# Side-chain recognition between a minibinder and a SprT family protein

The target was a SprT family protein from Zooshikella, and the sequence used may represent a single domain.

Target sequence: MPYQAIAQRINSLLKQAETHYQCYFAFPEFFLDLRGSVAGQANWQTNILRFNPALLQQHTEHFLKHTVAHEVAHLVAPNVYGHRIKPHGREWRFVMESVFGVTASRCHRYDISKTGHYPYVYSCACERPHFLSAIRHKRSLRGTDYLCQKCRATLRFTHKLNAENYG

Starting minibinder, 83 residues: MKKVIERAQNLLAGIKDSSDKESVKRRARRLRELMIENGVSESTAYGIEEQAKSLNDSPEEKKAFFEKNKERIEKLLEKQAAQ

Predicted complex (target, then binder):
Amino acid sequence: MPYQAIAQRINSLLKQAETHYQCYFAFPEFFLDLRGSVAGQANWQTNILRFNPALLQQHTEHFLKHTVAHEVAHLVAPNVYGHRIKPHGREWRFVMESVFGVTASRCHRYDISKTGHYPYVYSCACERPHFLSAIRHKRSLRGTDYLCQKCRATLRFTHKLNAENYG
Amino acid sequence: MKKVIERAQNLLAGIKDSSDKESVKRRARRLRELMIENGVSESTAYGIEEQAKSLNDSPEEKKAFFEKNKERIEKLLEKQAAQ
Repeated sequence: MPYQAIAQRINSLLKQAETHYQCYFAFPEFFLDLRGSVAGQANWQTNILRFNPALLQQHTEHFLKHTVAHEVAHLVAPNVYGHRIKPHGREWRFVMESVFGVTASRCHRYDISKTGHYPYVYSCACERPHFLSAIRHKRSLRGTDYLCQKCRATLRFTHKLNAENYG
Repeated sequence: MKKVIERAQNLLAGIKDSSDKESVKRRARRLRELMIENGVSESTAYGIEEQAKSLNDSPEEKKAFFEKNKERIEKLLEKQAAQ
């Protein structure tokens, strides 16, 4: 049950924060209404989280460990350190790493900073990843073939990289 | 609705008074079901269930959970009845 798994993870994270900061954090409302490539969103003003159920289903362990913590940290950090902090600044990173024990990454899955304009991942026979732009991806869907320069196999689409999931 | 609030309070009291983890889990599940059946959001209902299941044996923590959620759940259920 996806609601139960998310609620369990949120509760565990808030308990860690309450222990560390010796103060209460209200349990947020959350919704499973995100679609597309956005994994999660947090709104500290309303204490609301939103999650992508398709990405949760496809990447359950990583999503519960990393994505849920990422969004809960966006509720905790402004509550503790004030609302003028940078969203992925040192305060958010401290909550992630020192309070939750989760590796803090501005990109929710991996380092994709150089792939921001090339979010579409393709593979070839030599298993080397290739990063294509949205324009080239659309052309590929319409029948354009792109070849690996090394093994010369036609590139096959595997997945789109997720953008930063702060919301 | 008065009867639903009474049932919710009885489940909360049972969670507070029980040291048996399986009894706490069963009561927390039934409380979640009762709240959802009466219009409380799934995220709130599951949140309260998970908080109940994670209580340690501290009488102070159990009492605080009971006091906090007794009023919260009553207000949530009254709000649904007024709709």

The target's site comprised a helical face (Y3, Q4, A7, Q8, N11 and K15), loop residues including Y24 and F27, and the strand residues E29 and F30. The binder met it mainly through its third helix, assisted by its fourth. All structures and binding outcomes here were computed, and none was measured. Each design was made from the running best and compared with it.

## 1. S54W

Binder S54, in the third helix, formed a hydrogen bond to target N11. With S54W, the predicted association deteriorated sharply. No reliable bound arrangement emerged, probably because an indole was too large for a position where a small hydroxyl approached the target closely. The starting design remained the running best.

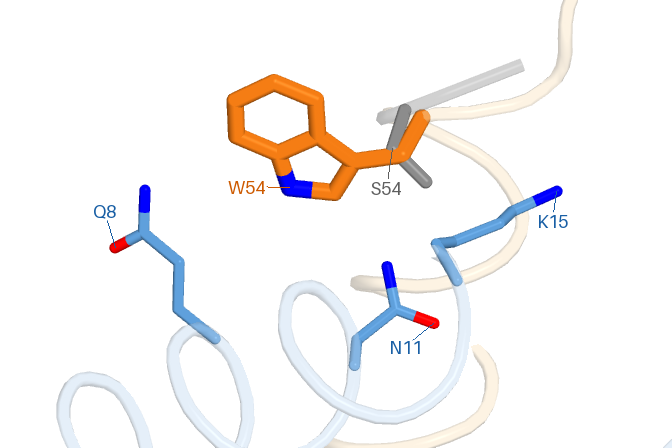
S54W near target Q8, N11 and K15, with the old side chain gray, the new one orange and target residues blue. Each close-up shows one of several predicted models, with close polar atoms joined by dashes; the text counts only contacts that most of the models share.

## 2. E42Q and Q51M

In the binder's third helix, E42 rested against target Y3 and Q51 against target F27. The predicted effect of E42Q and Q51M on binding was positive. Both new residues kept the same partners. Methionine plausibly suited the phenyl ring better than a polar amide did, while Q42 removed a negative charge, but their contributions could not be separated here. This design became the running best.

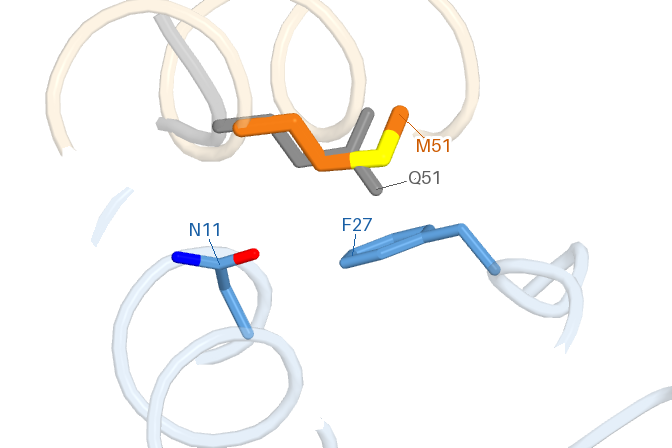
Q51M beside target N11 and F27.

## 3. M51Q and D57N

Binder M51 lay against target F27, whereas D57, in a loop, made no lasting target contact. With M51Q and D57N, predicted affinity decreased relative to the running best. Q51 still met F27, N57 remained uninvolved, and binder K68 regained its original hydrogen bond to target Y24. The likeliest cause was the return of a polar group beside F27, although D57N could have contributed. Neither substitution was kept.

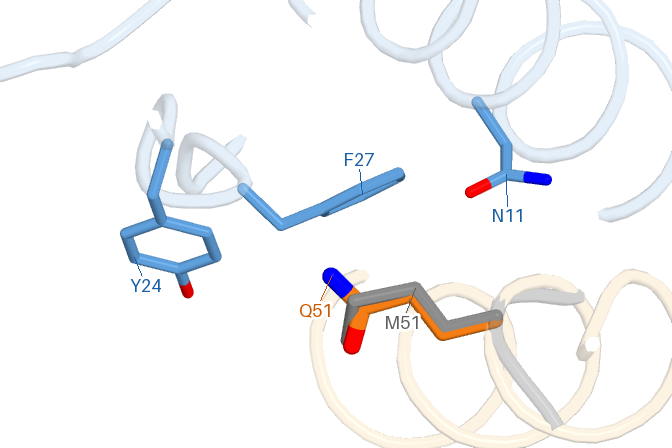
M51Q with target N11, Y24 and F27.

## 4. Y46F and R72H

Binder Y46, in the third helix, covered target Y3 and Q4, and R72, in the fourth, only grazed target F27. Relative to the running best, Y46F and R72H gave a roughly equivalent binder in the prediction. F46 preserved the packing, suggesting that the tyrosine hydroxyl was dispensable. H72 had no persistent partner, and binder E61 lost its salt bridge to target K15. The running best was unchanged.

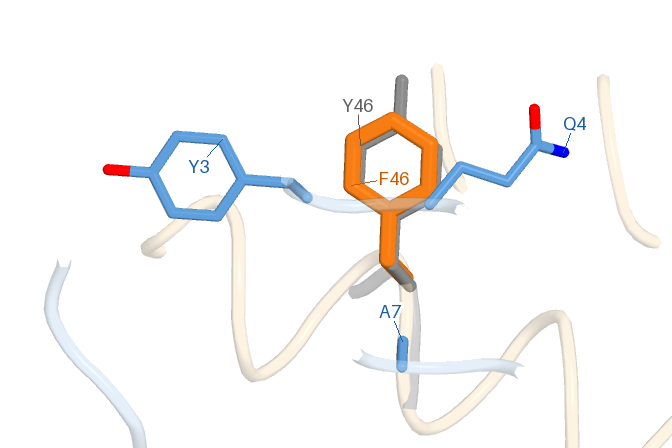
Y46F beside target Y3, Q4 and A7.

## 5. E50A and M51Y

Binder E50 lay across target A7, Q8 and N11, with a backbone hydrogen bond to N11, and M51 adjoined target F27. For E50A with M51Y, modelled affinity worsened. A50 touched the same residues without that hydrogen bond, while Y51 left F27 for target K15. Either the shorter side chain at 50 or the departure from F27 could have been responsible, and both substitutions were discarded.

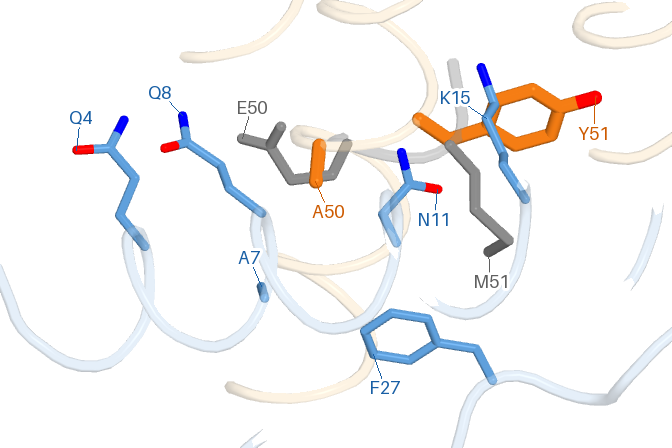
E50A and M51Y among target Q4, A7, Q8, N11, K15 and F27.

## 6. Q42K and T44L

Early in the binder's third helix, Q42 touched target Y3 and T44 formed a hydrogen bond to target E29. With Q42K and T44L, the computed association improved. K42 stayed on Y3, and L44 packed against E29 in place of the hydrogen bond. Binder R72 gained a hydrogen bond to the backbone of target F27, while binder E50 lost some packing against target N11.

Lysine can lay its methylene groups along an aromatic ring, and leucine can cover the aliphatic part of a glutamate. Either might have helped, and both were carried into the new running best.

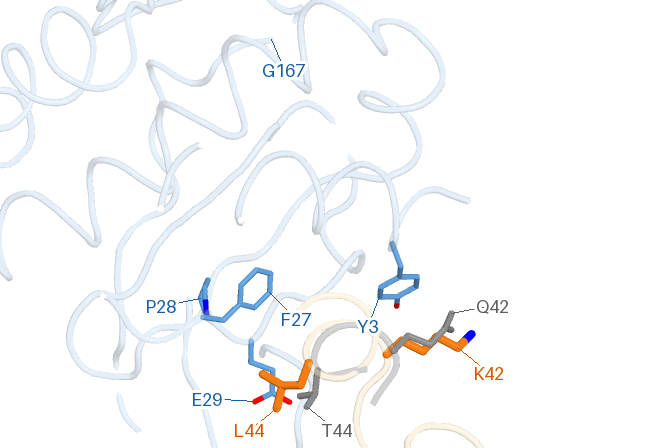
T44L and Q42K with target Y3, F27, P28, E29 and G167.

## 7. G47I

Binder G47, midway along the third helix, lightly brushed target A7 and F27. The predicted effect of G47I was strongly negative, and no dependable complex was obtained. The slight contact of glycine had apparently indicated a close approach with little spare room, so a branched side chain would have pushed the surfaces apart. Glycine was retained.

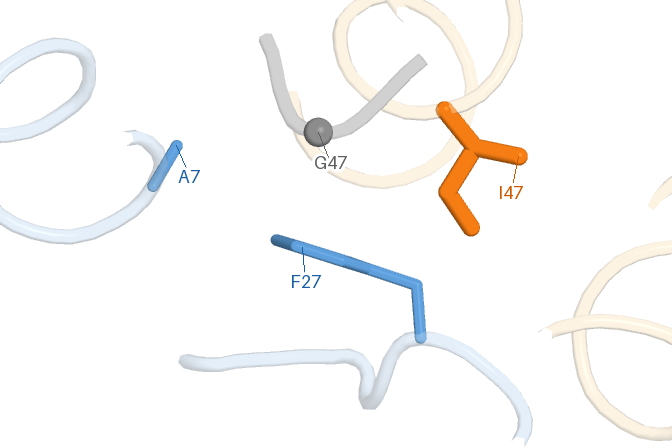
G47I, laid onto the earlier design's pose, beside target A7 and F27.

## 8. Y46M and R72L

Binder Y46 packed against target Y3 and Q4, and R72 now bonded to the backbone of target F27. With Y46M and R72L, predicted affinity fell far below that of the running best. M46 kept the same neighbours, but L72 made no sustained contact, and a new hydrogen bond from binder K68 to the backbone of target F25 did not compensate. Loss of the flat ring, of arginine's hydrogen bond, or of both may have explained the decline. Neither substitution was adopted.

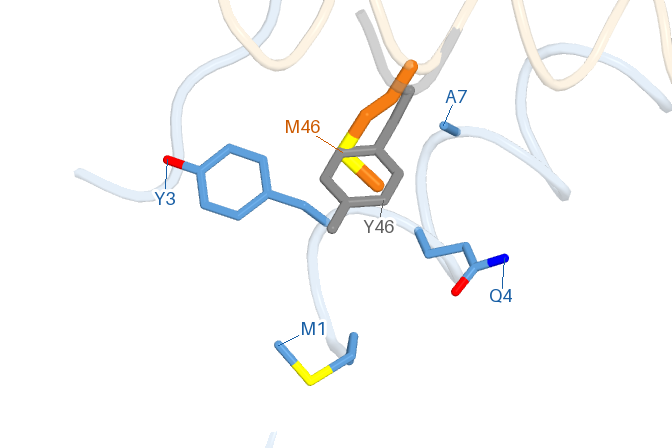
Y46M near target M1, Y3, Q4 and A7.

## 9. K42I and S43F

Binder K42 rested on target Y3, while S43 packed against target F30 and formed a hydrogen bond to its backbone. K42I and S43F made a much poorer binder in the prediction. No convincing binding mode was found. Phenylalanine would have removed the hydroxyl and crowded the target's strand, although isoleucine might also have interfered. The running best stood.

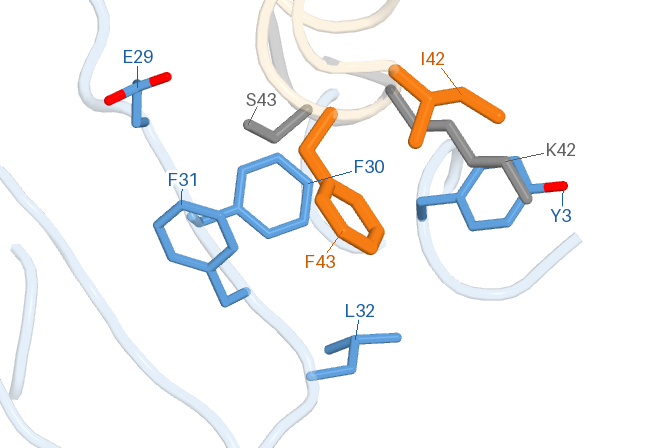
S43F and K42I with target Y3, E29, F30, F31 and L32.

## 10. S43F and E61Q

Binder S43 bonded to the backbone of target F30, and E61, in the fourth helix, formed a salt bridge with target K15. For S43F with E61Q, modelled affinity worsened greatly, again without a reliable complex. S43F was common to this design and the last, making it the leading suspect, though neutralizing E61 may have added to the loss. Both substitutions were dropped.

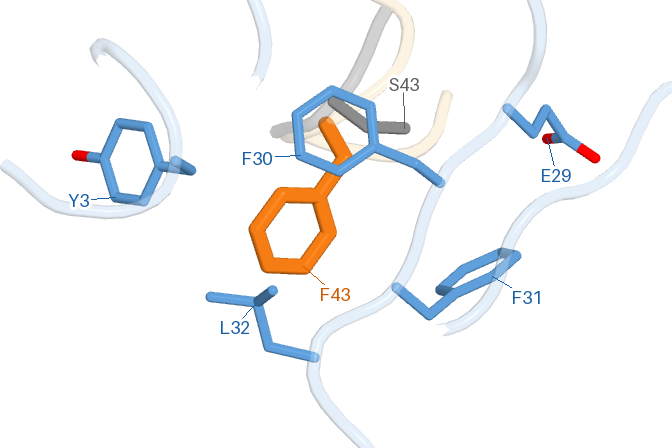
S43F near target Y3, E29, F30, F31 and L32.

## 11. M51W

Binder M51 packed against target F27. With M51W alone, the predicted association deteriorated markedly. W51 met target Y24 instead, and the salt bridge between binder E61 and target K15 disappeared. Like tyrosine earlier, tryptophan abandoned F27, suggesting that the position favored a flexible nonpolar chain over a bulky ring. Methionine stayed.

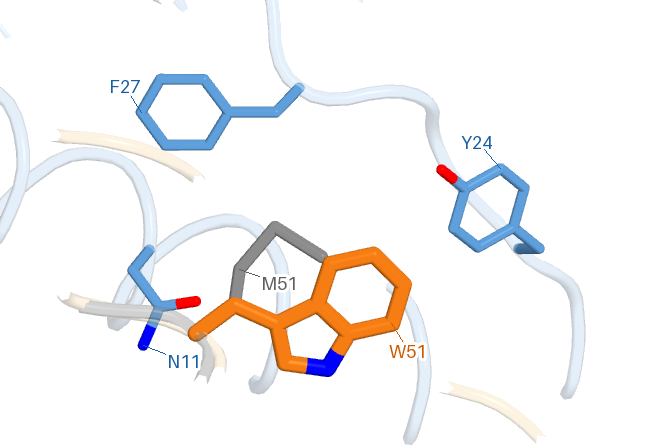
M51W with target N11, Y24 and F27.

## 12. R72Q

Binder R72 reached the backbone of target F27 through a hydrogen bond. The computed effect of R72Q on binding was negative. Q72 found no stable partner, probably because it was too short. This agreed with the loss seen alongside R72L, whereas R72H had been tolerated when arginine was not yet making this bond. Arginine was kept.

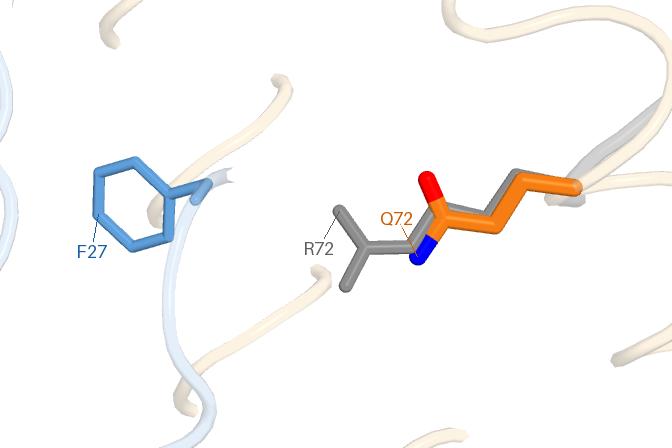
R72Q near target F27.

## 13. K68R

Binder K68, in the fourth helix, made only glancing contact with target Y24 and F25. With K68R, predicted affinity increased relative to the running best. R68 packed against Y24, where its broad, planar guanidinium group plausibly complemented the aromatic ring better than lysine's amine while preserving the charge. This design became the running best.

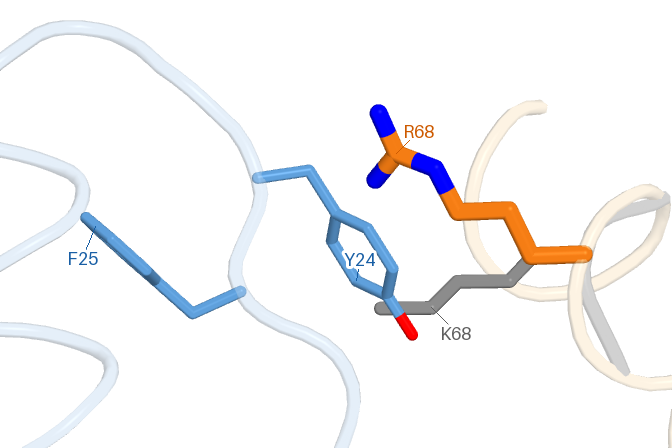
K68R beside target Y24 and F25.

## 14. L55W

Binder L55, in the loop after the third helix, scarcely touched target K15. Relative to the running best, L55W gave a poorer predicted binder. W55 formed no consistent target contact, although binder R68 gained a salt bridge to target E18. These contacts did not clearly explain the decline. Leucine was retained.

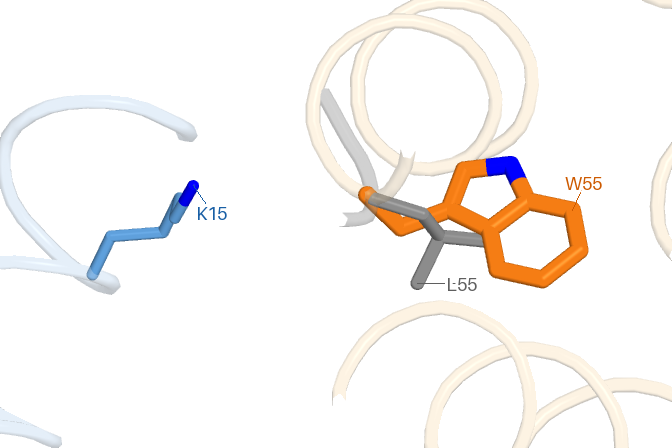
L55W near target K15.

## 15. S43D

Binder S43 sat against target F30 and bonded to its backbone. For S43D, modelled affinity worsened greatly, and no trustworthy bound structure resulted. Aspartate could not replace serine as a hydrogen-bond donor, and it would have brought negative charge near target E29. Together with the phenylalanine designs, this isolated substitution pointed to a need for a small, neutral hydroxyl. Serine stayed.

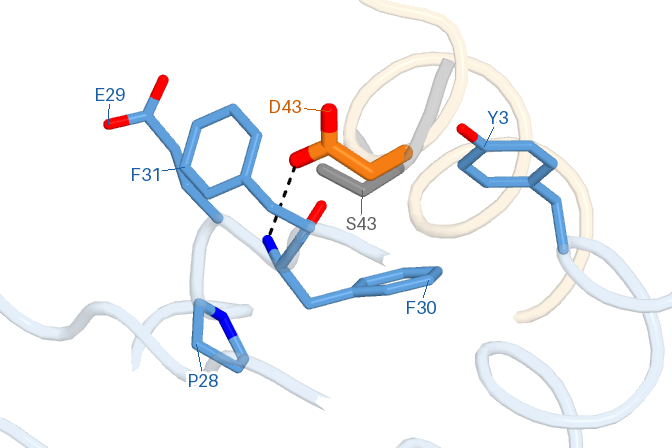
S43D among target Y3, P28, E29, F30 and F31.

## 16. K42I and E50W

Binder K42 touched target Y3. Binder E50 spanned target A7, Q8 and N11, with a hydrogen bond to Q4 and another from its backbone to N11. With K42I and E50W, the predicted association deteriorated severely.

I42 remained on Y3, and binder L44 gained contact with target F27. W50 packed against Q4, A7, Q8 and N11 and bonded to the Q4 backbone, but the bond to N11 was lost. A large indole may have suited this mostly polar patch poorly, although K42I could have shared responsibility. Neither substitution was kept.

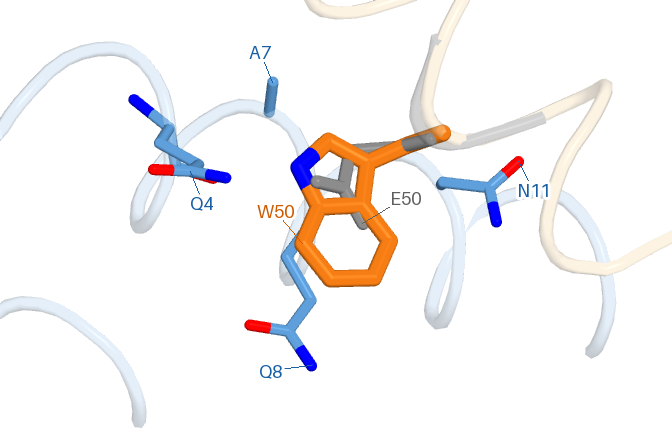
E50W with target Q4, A7, Q8 and N11.

## The final design and the preferences of the site

Design 13 was the best overall. It differed from the start by E42K, T44L, Q51M and K68R, and was predicted to bind far better, with a confidently modelled interface.

Final sequence: MKKVIERAQNLLAGIKDSSDKESVKRRARRLRELMIENGVSKSLAYGIEEMAKSLNDSPEEKKAFFERNKERIEKLLEKQAAQ

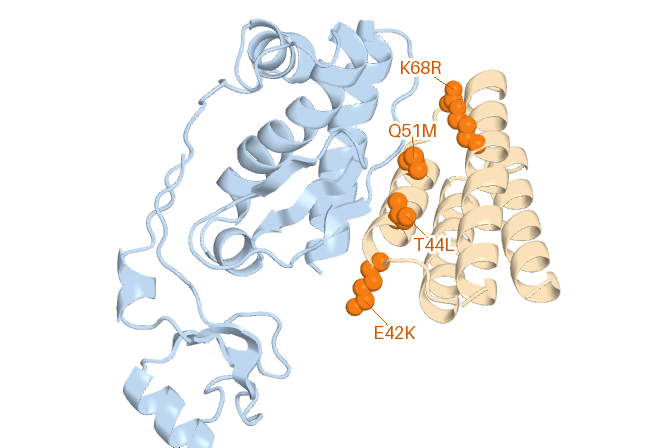
The whole final complex, with the target pale blue, the binder pale orange and side chains that differ from the start as orange spheres.

The predictions favored small residues where the binder's third helix came closest to the target: S43 at the F30 backbone, G47 near A7 and F27, and S54 bonding to N11 and K15. Binder S41 maintained a hydrogen bond to target E29 but was never varied.

Around the target's aromatic residues, they favored flexible, nonpolar M51 against F27, R68 against Y24, and R72 reaching the F27 backbone. Binder K42 on target Y3 and L44 on target E29 were supported as a pair. Designs also fared best with an aromatic ring at binder position 46, over target Y3 and Q4, and with E50 along the polar helical face, although neither position was varied alone.

The predictions disfavored bulk at binder positions 43, 47 and 54, negative charge at 43, large rings at 51, tryptophan at 55, and shortening R72 once its hydrogen bond had formed. Every design that introduced tryptophan fared worse, suggesting that fit mattered more at this site than added hydrophobic surface.